A helical surface that mixes hydrophobic side chains with charged ones poses a double problem: a binder must cover the greasy parts while giving each polar group it buries a partner in place of water. The target here was a HEAT repeat domain-containing protein from a marine sediment metagenome, possibly a single domain of it, and the binder was a nanobody. All structures and outcomes below were model predictions, untested by experiment.

Target: MAENKDVEGLIGVLIHNKNKHIVKRAIFALGEIKDKKAVEPLIEVGLKSGLITIRSAAIRALGDIGSNEAVKPLTMLMNDEKEKLNVREEISEVLGKIASEEVVTSLIAALG

Starting nanobody: EVQLVESGGGLVQAGGSLRLSCVASGITIKNAVMAWYRQPPGNERDWVATIVGSYRQYADSVKGRFTVSRDNAKNTLYLQMNSLEPEDTATYYCWDYKYDIWGQGTLVTVSS

Predicted complex (target, then binder):
Amino acid sequence: MAENKDVEGLIGVLIHNKNKHIVKRAIFALGEIKDKKAVEPLIEVGLKSGLITIRSAAIRALGDIGSNEAVKPLTMLMNDEKEKLNVREEISEVLGKIASEEVVTSLIAALG
Amino acid sequence: EVQLVESGGGLVQAGGSLRLSCVASGITIKNAVMAWYRQPPGNERDWVATIVGSYRQYADSVKGRFTVSRDNAKNTLYLQMNSLEPEDTATYYCWDYKYDIWGQGTLVTVSS
Repeated sequence: MAENKDVEGLIGVLIHNKNKHIVKRAIFALGEIKDKKAVEPLIEVGLKSGLITIRSAAIRALGDIGSNEAVKPLTMLMNDEKEKLNVREEISEVLGKIASEEVVTSLIAALG
Repeated sequence: EVQLVESGGGLVQAGGSLRLSCVASGITIKNAVMAWYRQPPGNERDWVATIVGSYRQYADSVKGRFTVSRDNAKNTLYLQMNSLEPEDTATYYCWDYKYDIWGQGTLVTVSS
């Protein structure tokens, strides 16, 4: 599993690296690590990228992390008529995933 | 039009403190992805600190000594620099990710 240093390094790649293939790989790694530190960077850099492949990777990573913080930005993008249909459909799937994990988390907390 | 204007540089003794300001216009700084860089005399521009929402990240050389922050009401990004060393001598630039735009820079000179 990745350490805090690895997460910060990957966030640095996301923000400062100009090679989109390396950036995309960093986004996937952040999604796998599931550290909430990445959520705001993924929203502000990944989700708002001009490149569809980067936006799609960010959407998936945010879904994998599962933070409720991503719901509003994802909903806004899903409702943006300028966004590609396949990306908007992907957002719908991811929002469903976040909602399901939220229900499970709330149930676990109630049982504890 | 997006503009960034740095200020607050100057001459300071080693061990001293200085606060740099970056006034932004044409963008709302609240959710902006921004960073401070510095260019030592005769050297390449080096990354110093990044701010994204509540996320902050620092270069190892400045951790514990420098703090990035912002004042949303003044639309201003700050860099608080403490325990300054001669190696911190550089022109400091603020940078906006979205527009890939830089300020004019502000010179910091740290004397021993």

Residues were numbered sequentially along each chain, without an antibody numbering scheme. At the start, the nanobody's CDR2 lay against target E8, I11, E40, P41 and E44, its CDR3 reached I15, H16, K18 and V45, and its framework also met H16. Each round altered the nanobody and was judged against the incumbent, the best design so far.

The first round, W95Y in CDR3, ranked lower. The tryptophan had packed against target I15 and H16, and with tyrosine the model could not place the nanobody reliably. The smaller, more polar ring may have covered that patch less well.

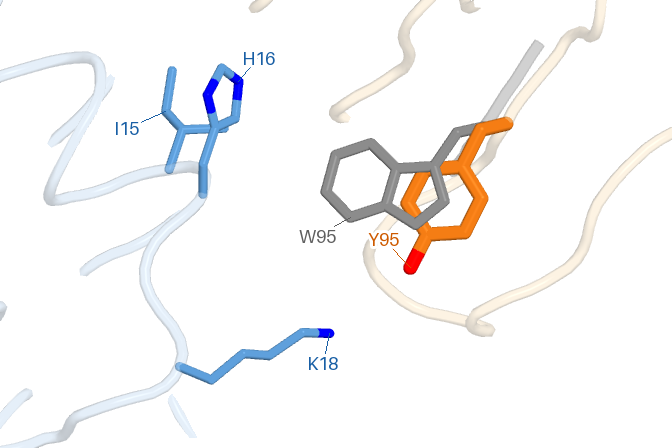
W95Y beside target I15, H16 and K18, with the old side chain gray, the new one orange and target residues blue. Each close-up shows one of several predicted models, with close polar atoms joined by dashes; a bond that most other predictions lack is treated as absent in the text.

K30R in CDR1 was predicted to be neutral and was not kept. Neither side chain made lasting contact with the target.

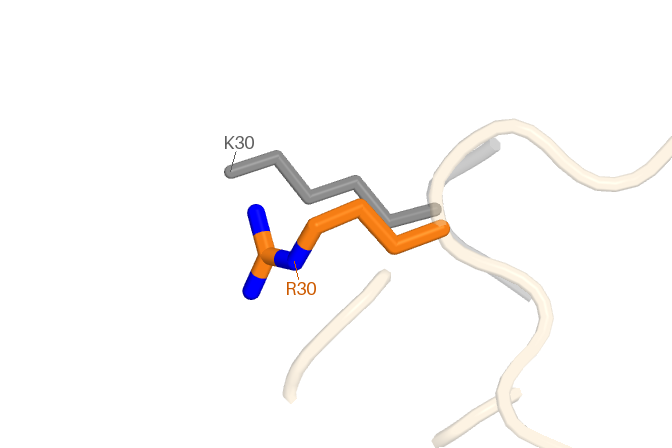
K30R, with no target residue near enough to draw.

The CDR2 pair G53K and S54T was favored by the calculation and became the incumbent. Glycine had only grazed target E40, whereas lysine lay against E44 and formed a salt bridge with it. Threonine kept both of serine's hydrogen bonds to E40 and added packing. Binder Y55 gained a backbone hydrogen bond to E40, while V52 lost touch with target P41. A positive charge and an extra methyl plausibly suited these glutamates, but neither substitution could be credited alone.

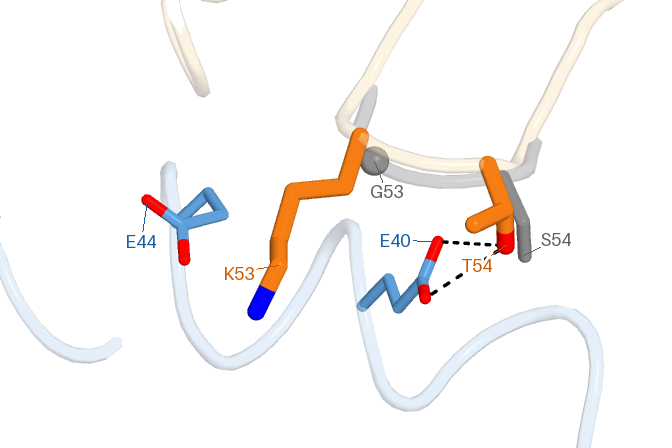
G53K and S54T with target E40 and E44.

D100S in CDR3 was expected to hurt. Aspartate had formed a salt bridge with target K18, and the uncharged serine found no steady partner, suggesting that the charge pair was useful in this design.

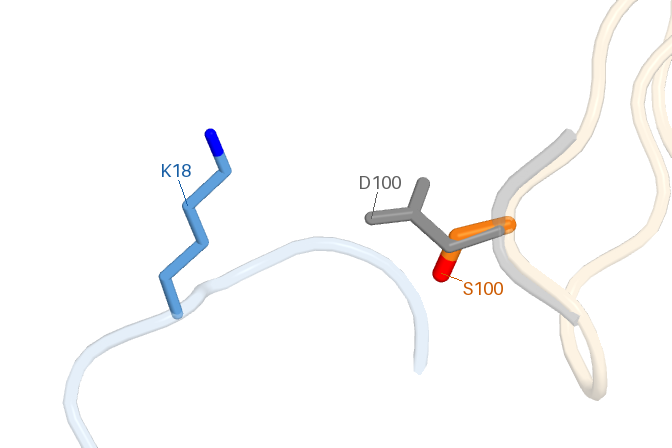
D100S beside target K18.

For Y97R, also in CDR3, the predicted effect was positive, and it was carried forward. Arginine preserved tyrosine's packing on target I15 and V45 and added a hydrogen bond to the I15 backbone. Its hydrocarbon stem can cover nonpolar groups while its tip donates to a carbonyl, a likely reason for the gain.

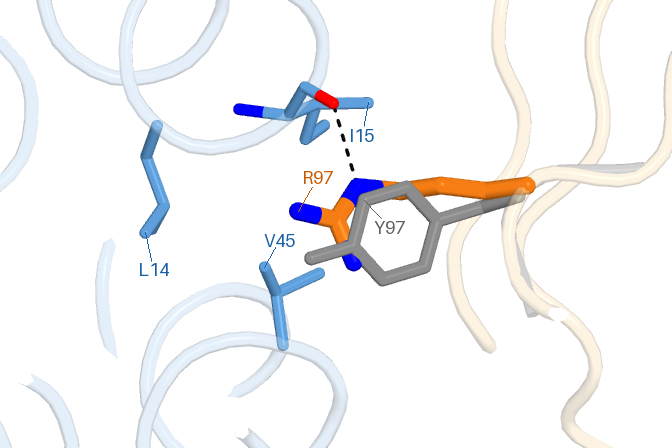
Y97R with target L14, I15 and V45.

Y99G left the ranking essentially unchanged, so the incumbent stayed. This CDR3 position had no persistent target contact with or without its ring.

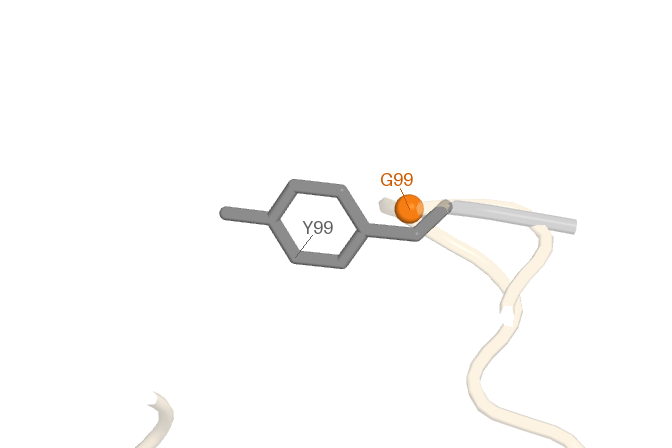
Y99G, with no target residue within drawing range.

V52K in CDR2 was strongly disfavored. Valine had nestled against target E40 and E44, and the lysine variant yielded no trustworthy binding geometry. Although the neighbors were acidic, the space probably called for a compact side chain.

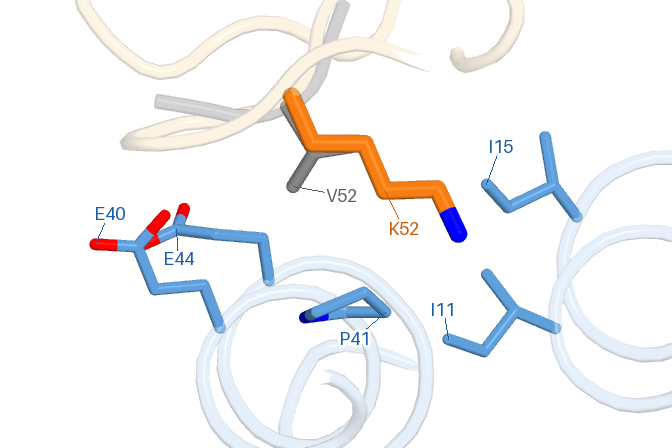
V52K laid onto the earlier design's pose, with target I11, I15, E40, P41 and E44.

Together, K53R and Y55D ranked far lower. Arginine bridged to both target E40 and E44, where lysine had bridged only to E44. Aspartate retained the backbone hydrogen bond to E40 but gave up tyrosine's packing on target I11 and P41, which binder Q57 and V52 respectively now touched. Trading a ring for a negative charge near glutamates was the likelier liability, though the pair was not separated.

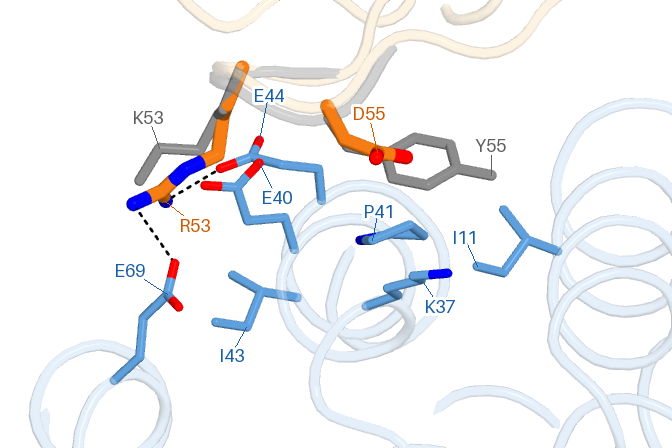
K53R and Y55D with target I11, K37, E40, P41, I43, E44 and E69.

R97M was predicted to be highly deleterious. Methionine still packed on target I15 and V45 but could not supply arginine's hydrogen bond to the backbone, and binder V52 slipped off target E40. As with the original tyrosine, packing alone appeared to fall short.

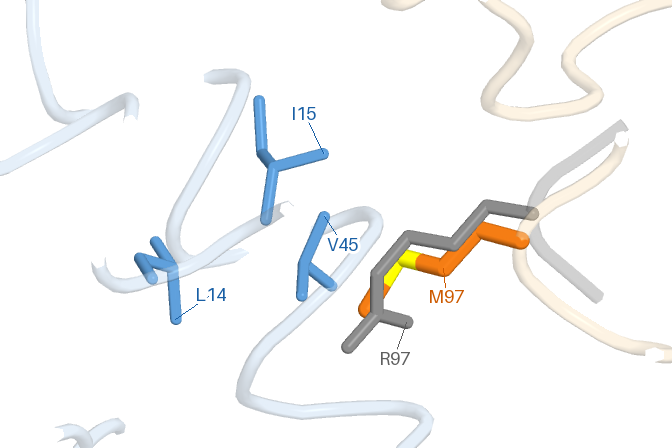
R97M with target L14, I15 and V45.

The predicted effect of V52A was strongly negative. Where valine had packed on target E40 and E44, alanine scarcely reached E40. Binder K53 gained a backbone hydrogen bond to E40 but lost its hold on E44, and binder V33 left target V45. With both a longer and a shorter residue faring badly, position 52 seemed to need a close fit.

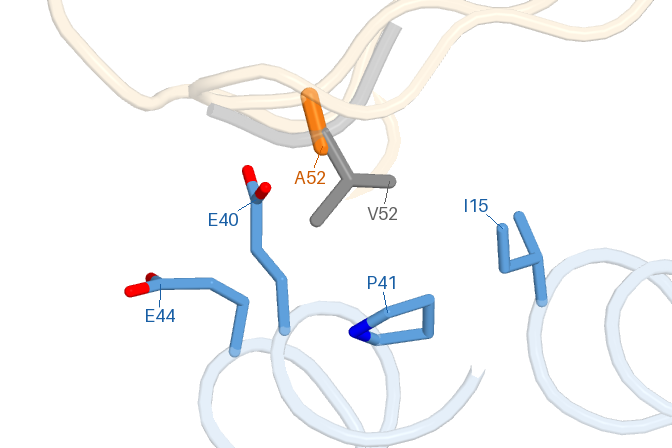
V52A with target I15, E40, P41 and E44.

A35Y in CDR1 ranked below the incumbent. Alanine had merely brushed target H16, whereas tyrosine packed on it and hydrogen-bonded to the I15 backbone. Binder W47 also gained packing on H16, but Y37 and T50 both lost their hydrogen bonds to it, and Y37 its packing too. The new ring apparently displaced better partners.

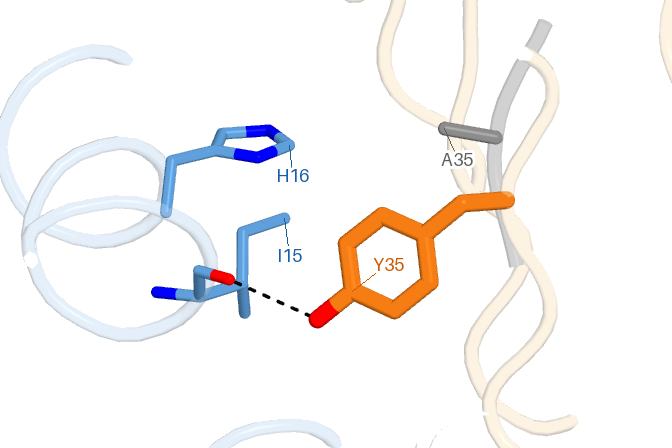
A35Y with target I15 and H16.

Q57K in CDR2 was expected to hurt badly. Lysine kept glutamine's packing on target E8 but lost the hydrogen bond to its backbone. Binder Y55 gained a hydrogen bond to E8, while binder K63 lost a salt bridge to it. These mixed changes did not clearly account for so large a penalty.

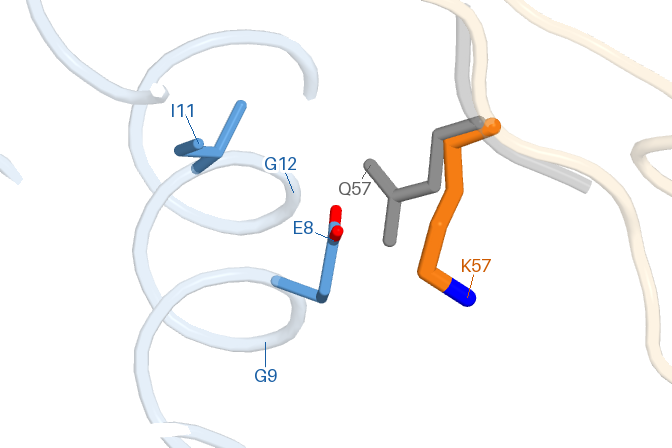
Q57K with target E8, G9, I11 and G12.

V33A in CDR1 ranked higher and joined the incumbent. Valine had packed on target V45, which alanine only skimmed. Binder V52 moved off target E40 and onto I15, and K53 lost its packing and salt bridge with E44. The smaller residue may have let CDR2 settle against the hydrophobic patch, and that salt bridge was evidently dispensable.

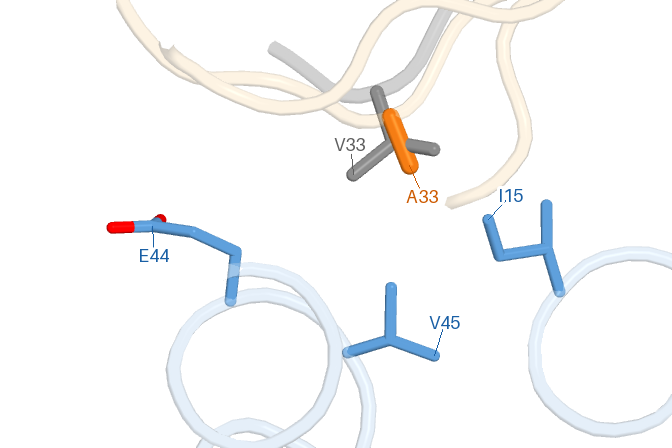
V33A with target I15, E44 and V45.

D100S, tried again on this incumbent, was predicted to be neutral and was not adopted. The salt bridge to target K18 again disappeared, leaving serine in only glancing contact. Its value thus seemed to depend on the rest of the interface.

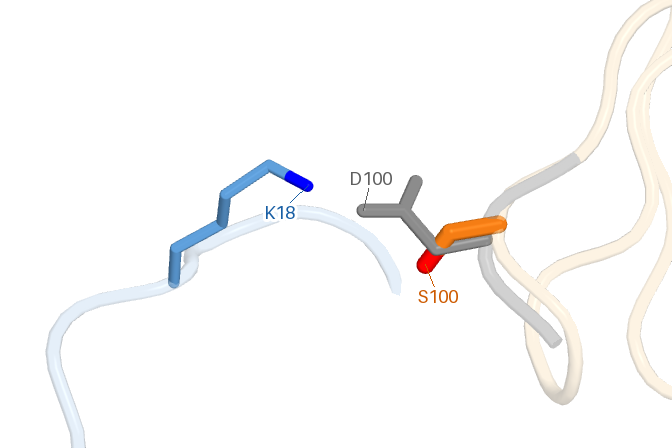
D100S and target K18.

The calculation disfavored W95L combined with R97I. Leucine lost tryptophan's packing on target I15 and H16. Isoleucine packed on those two residues but gave up V45 and arginine's hydrogen bonds, which by then reached the backbones of both L14 and I15. Binder Y37 also lost H16, while K98 gained a hydrogen bond to the backbone of target K48. Either substitution could have been responsible.

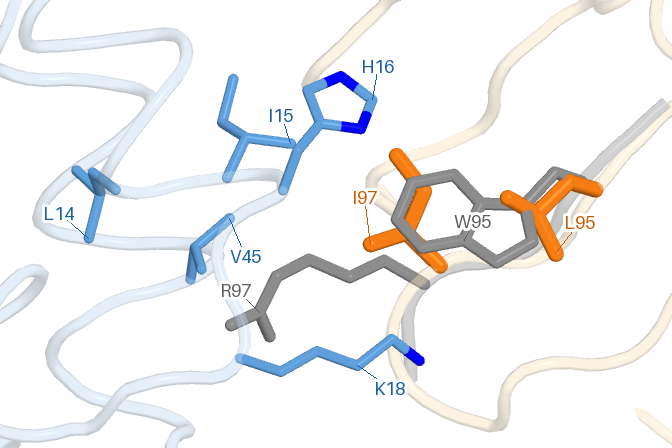
W95L and R97I with target L14, I15, H16, K18 and V45.

T50I with T54K, both in CDR2, had a negative predicted effect. Isoleucine packed on target I15 and H16 but lacked threonine's hydrogen bond to the histidine. Lysine kept only the backbone hydrogen bond to target E40. Binder W47 gained packing on H16 as W95 lost it, and K63 bridged to target E8. Removing two bonded hydroxyls plausibly explained the drop, though their shares were unknown.

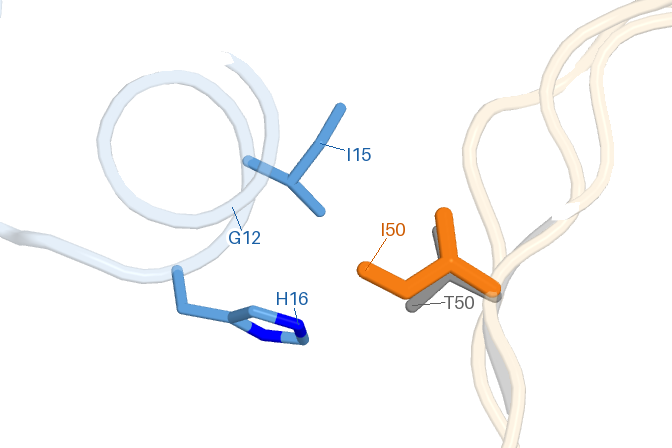
T50I with target G12, I15 and H16.

Q57D ranked about level with the incumbent, which was retained. Aspartate packed on target E8 without glutamine's hydrogen bond to the backbone. Loss of that bond alone was therefore unlikely to explain the earlier lysine result, which may have reflected length or charge.

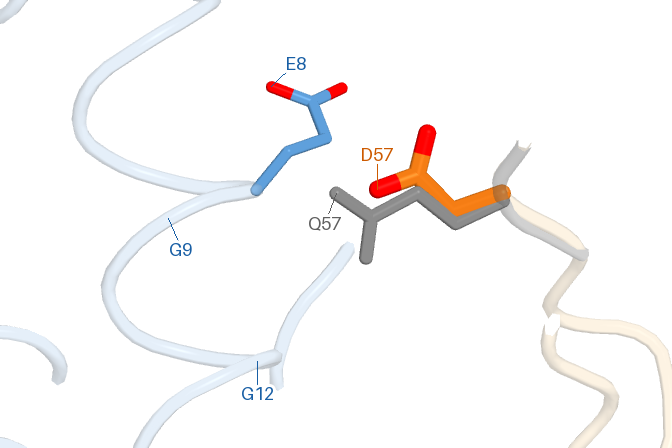
Q57D with target E8, G9 and G12.

Y55N was heavily disfavored. Asparagine kept the backbone hydrogen bond to target E40 and contact with P41, and even bonded to the backbone of target K37, but it no longer covered I11. Binder Q57 picked up I11, while T54 lost packing on E40. This single substitution supported the inference that the large ring mattered here.

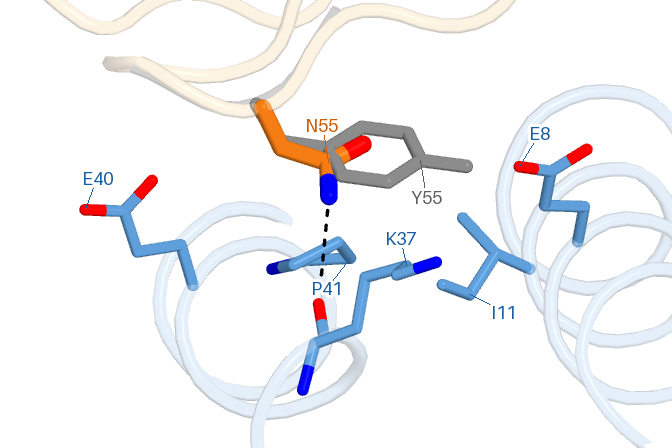
Y55N with target E8, I11, K37, E40 and P41.

T54V with W95F ranked much lower. Threonine had hydrogen-bonded to target E40 and tryptophan had covered I15 and H16, but the variant could not be positioned with confidence. The missing hydroxyl, the smaller ring or both may have been the cause.

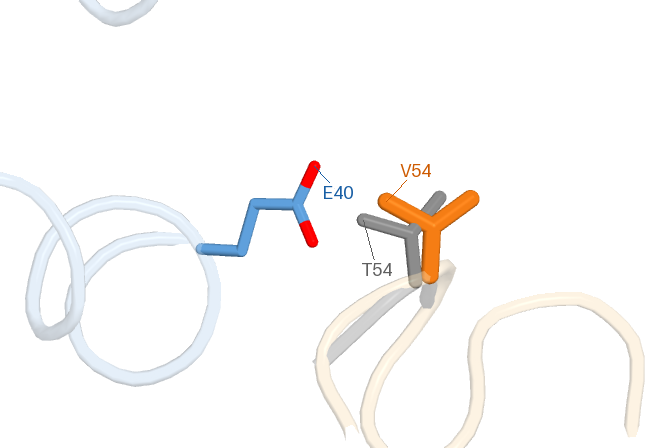
T54V beside target E40.

The best design overall carried V33A, G53K, S54T and Y97R. It ranked far above the starting nanobody, with a confidently predicted interface.

Final nanobody: EVQLVESGGGLVQAGGSLRLSCVASGITIKNAAMAWYRQPPGNERDWVATIVKTYRQYADSVKGRFTVSRDNAKNTLYLQMNSLEPEDTATYYCWDRKYDIWGQGTLVTVSS

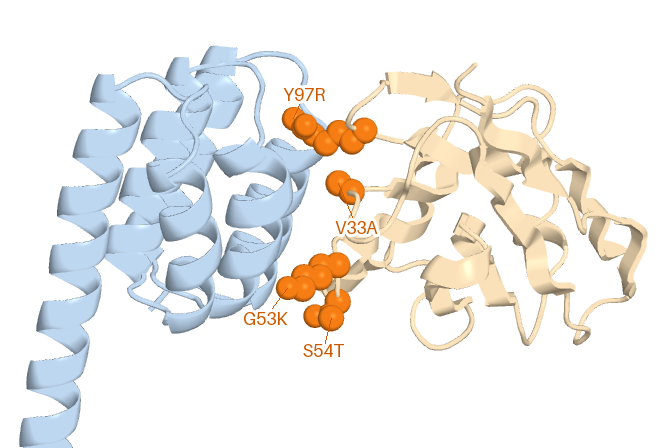
The final complex, with the target pale blue, the nanobody pale orange and side chains that differ from the start as orange spheres.

For this target, the predictions favored covering the hydrophobic residues while satisfying the polar groups beside them. In the binder, that meant tryptophan at 95 over target I15 and H16, tyrosine at 55 over I11 and P41, and a compact valine at 52 against I15 and E44. Arginine at 97 both packed on I15 and V45 and bonded to the target backbone. The preferred designs also kept hydroxyls at binder Y37 and T50 for target H16 and at T54 for E40, with small residues at 33 and 35.

Binder positions 30 and 99 tolerated the changes tried, and the salt bridges from 53 and 100 were not consistently needed. The calculations argued against smaller residues at 55 or 95, lysine or alanine at 52, a purely nonpolar residue at 97, lysine at 57, and bulk at 35 that crowds out the partners of target H16.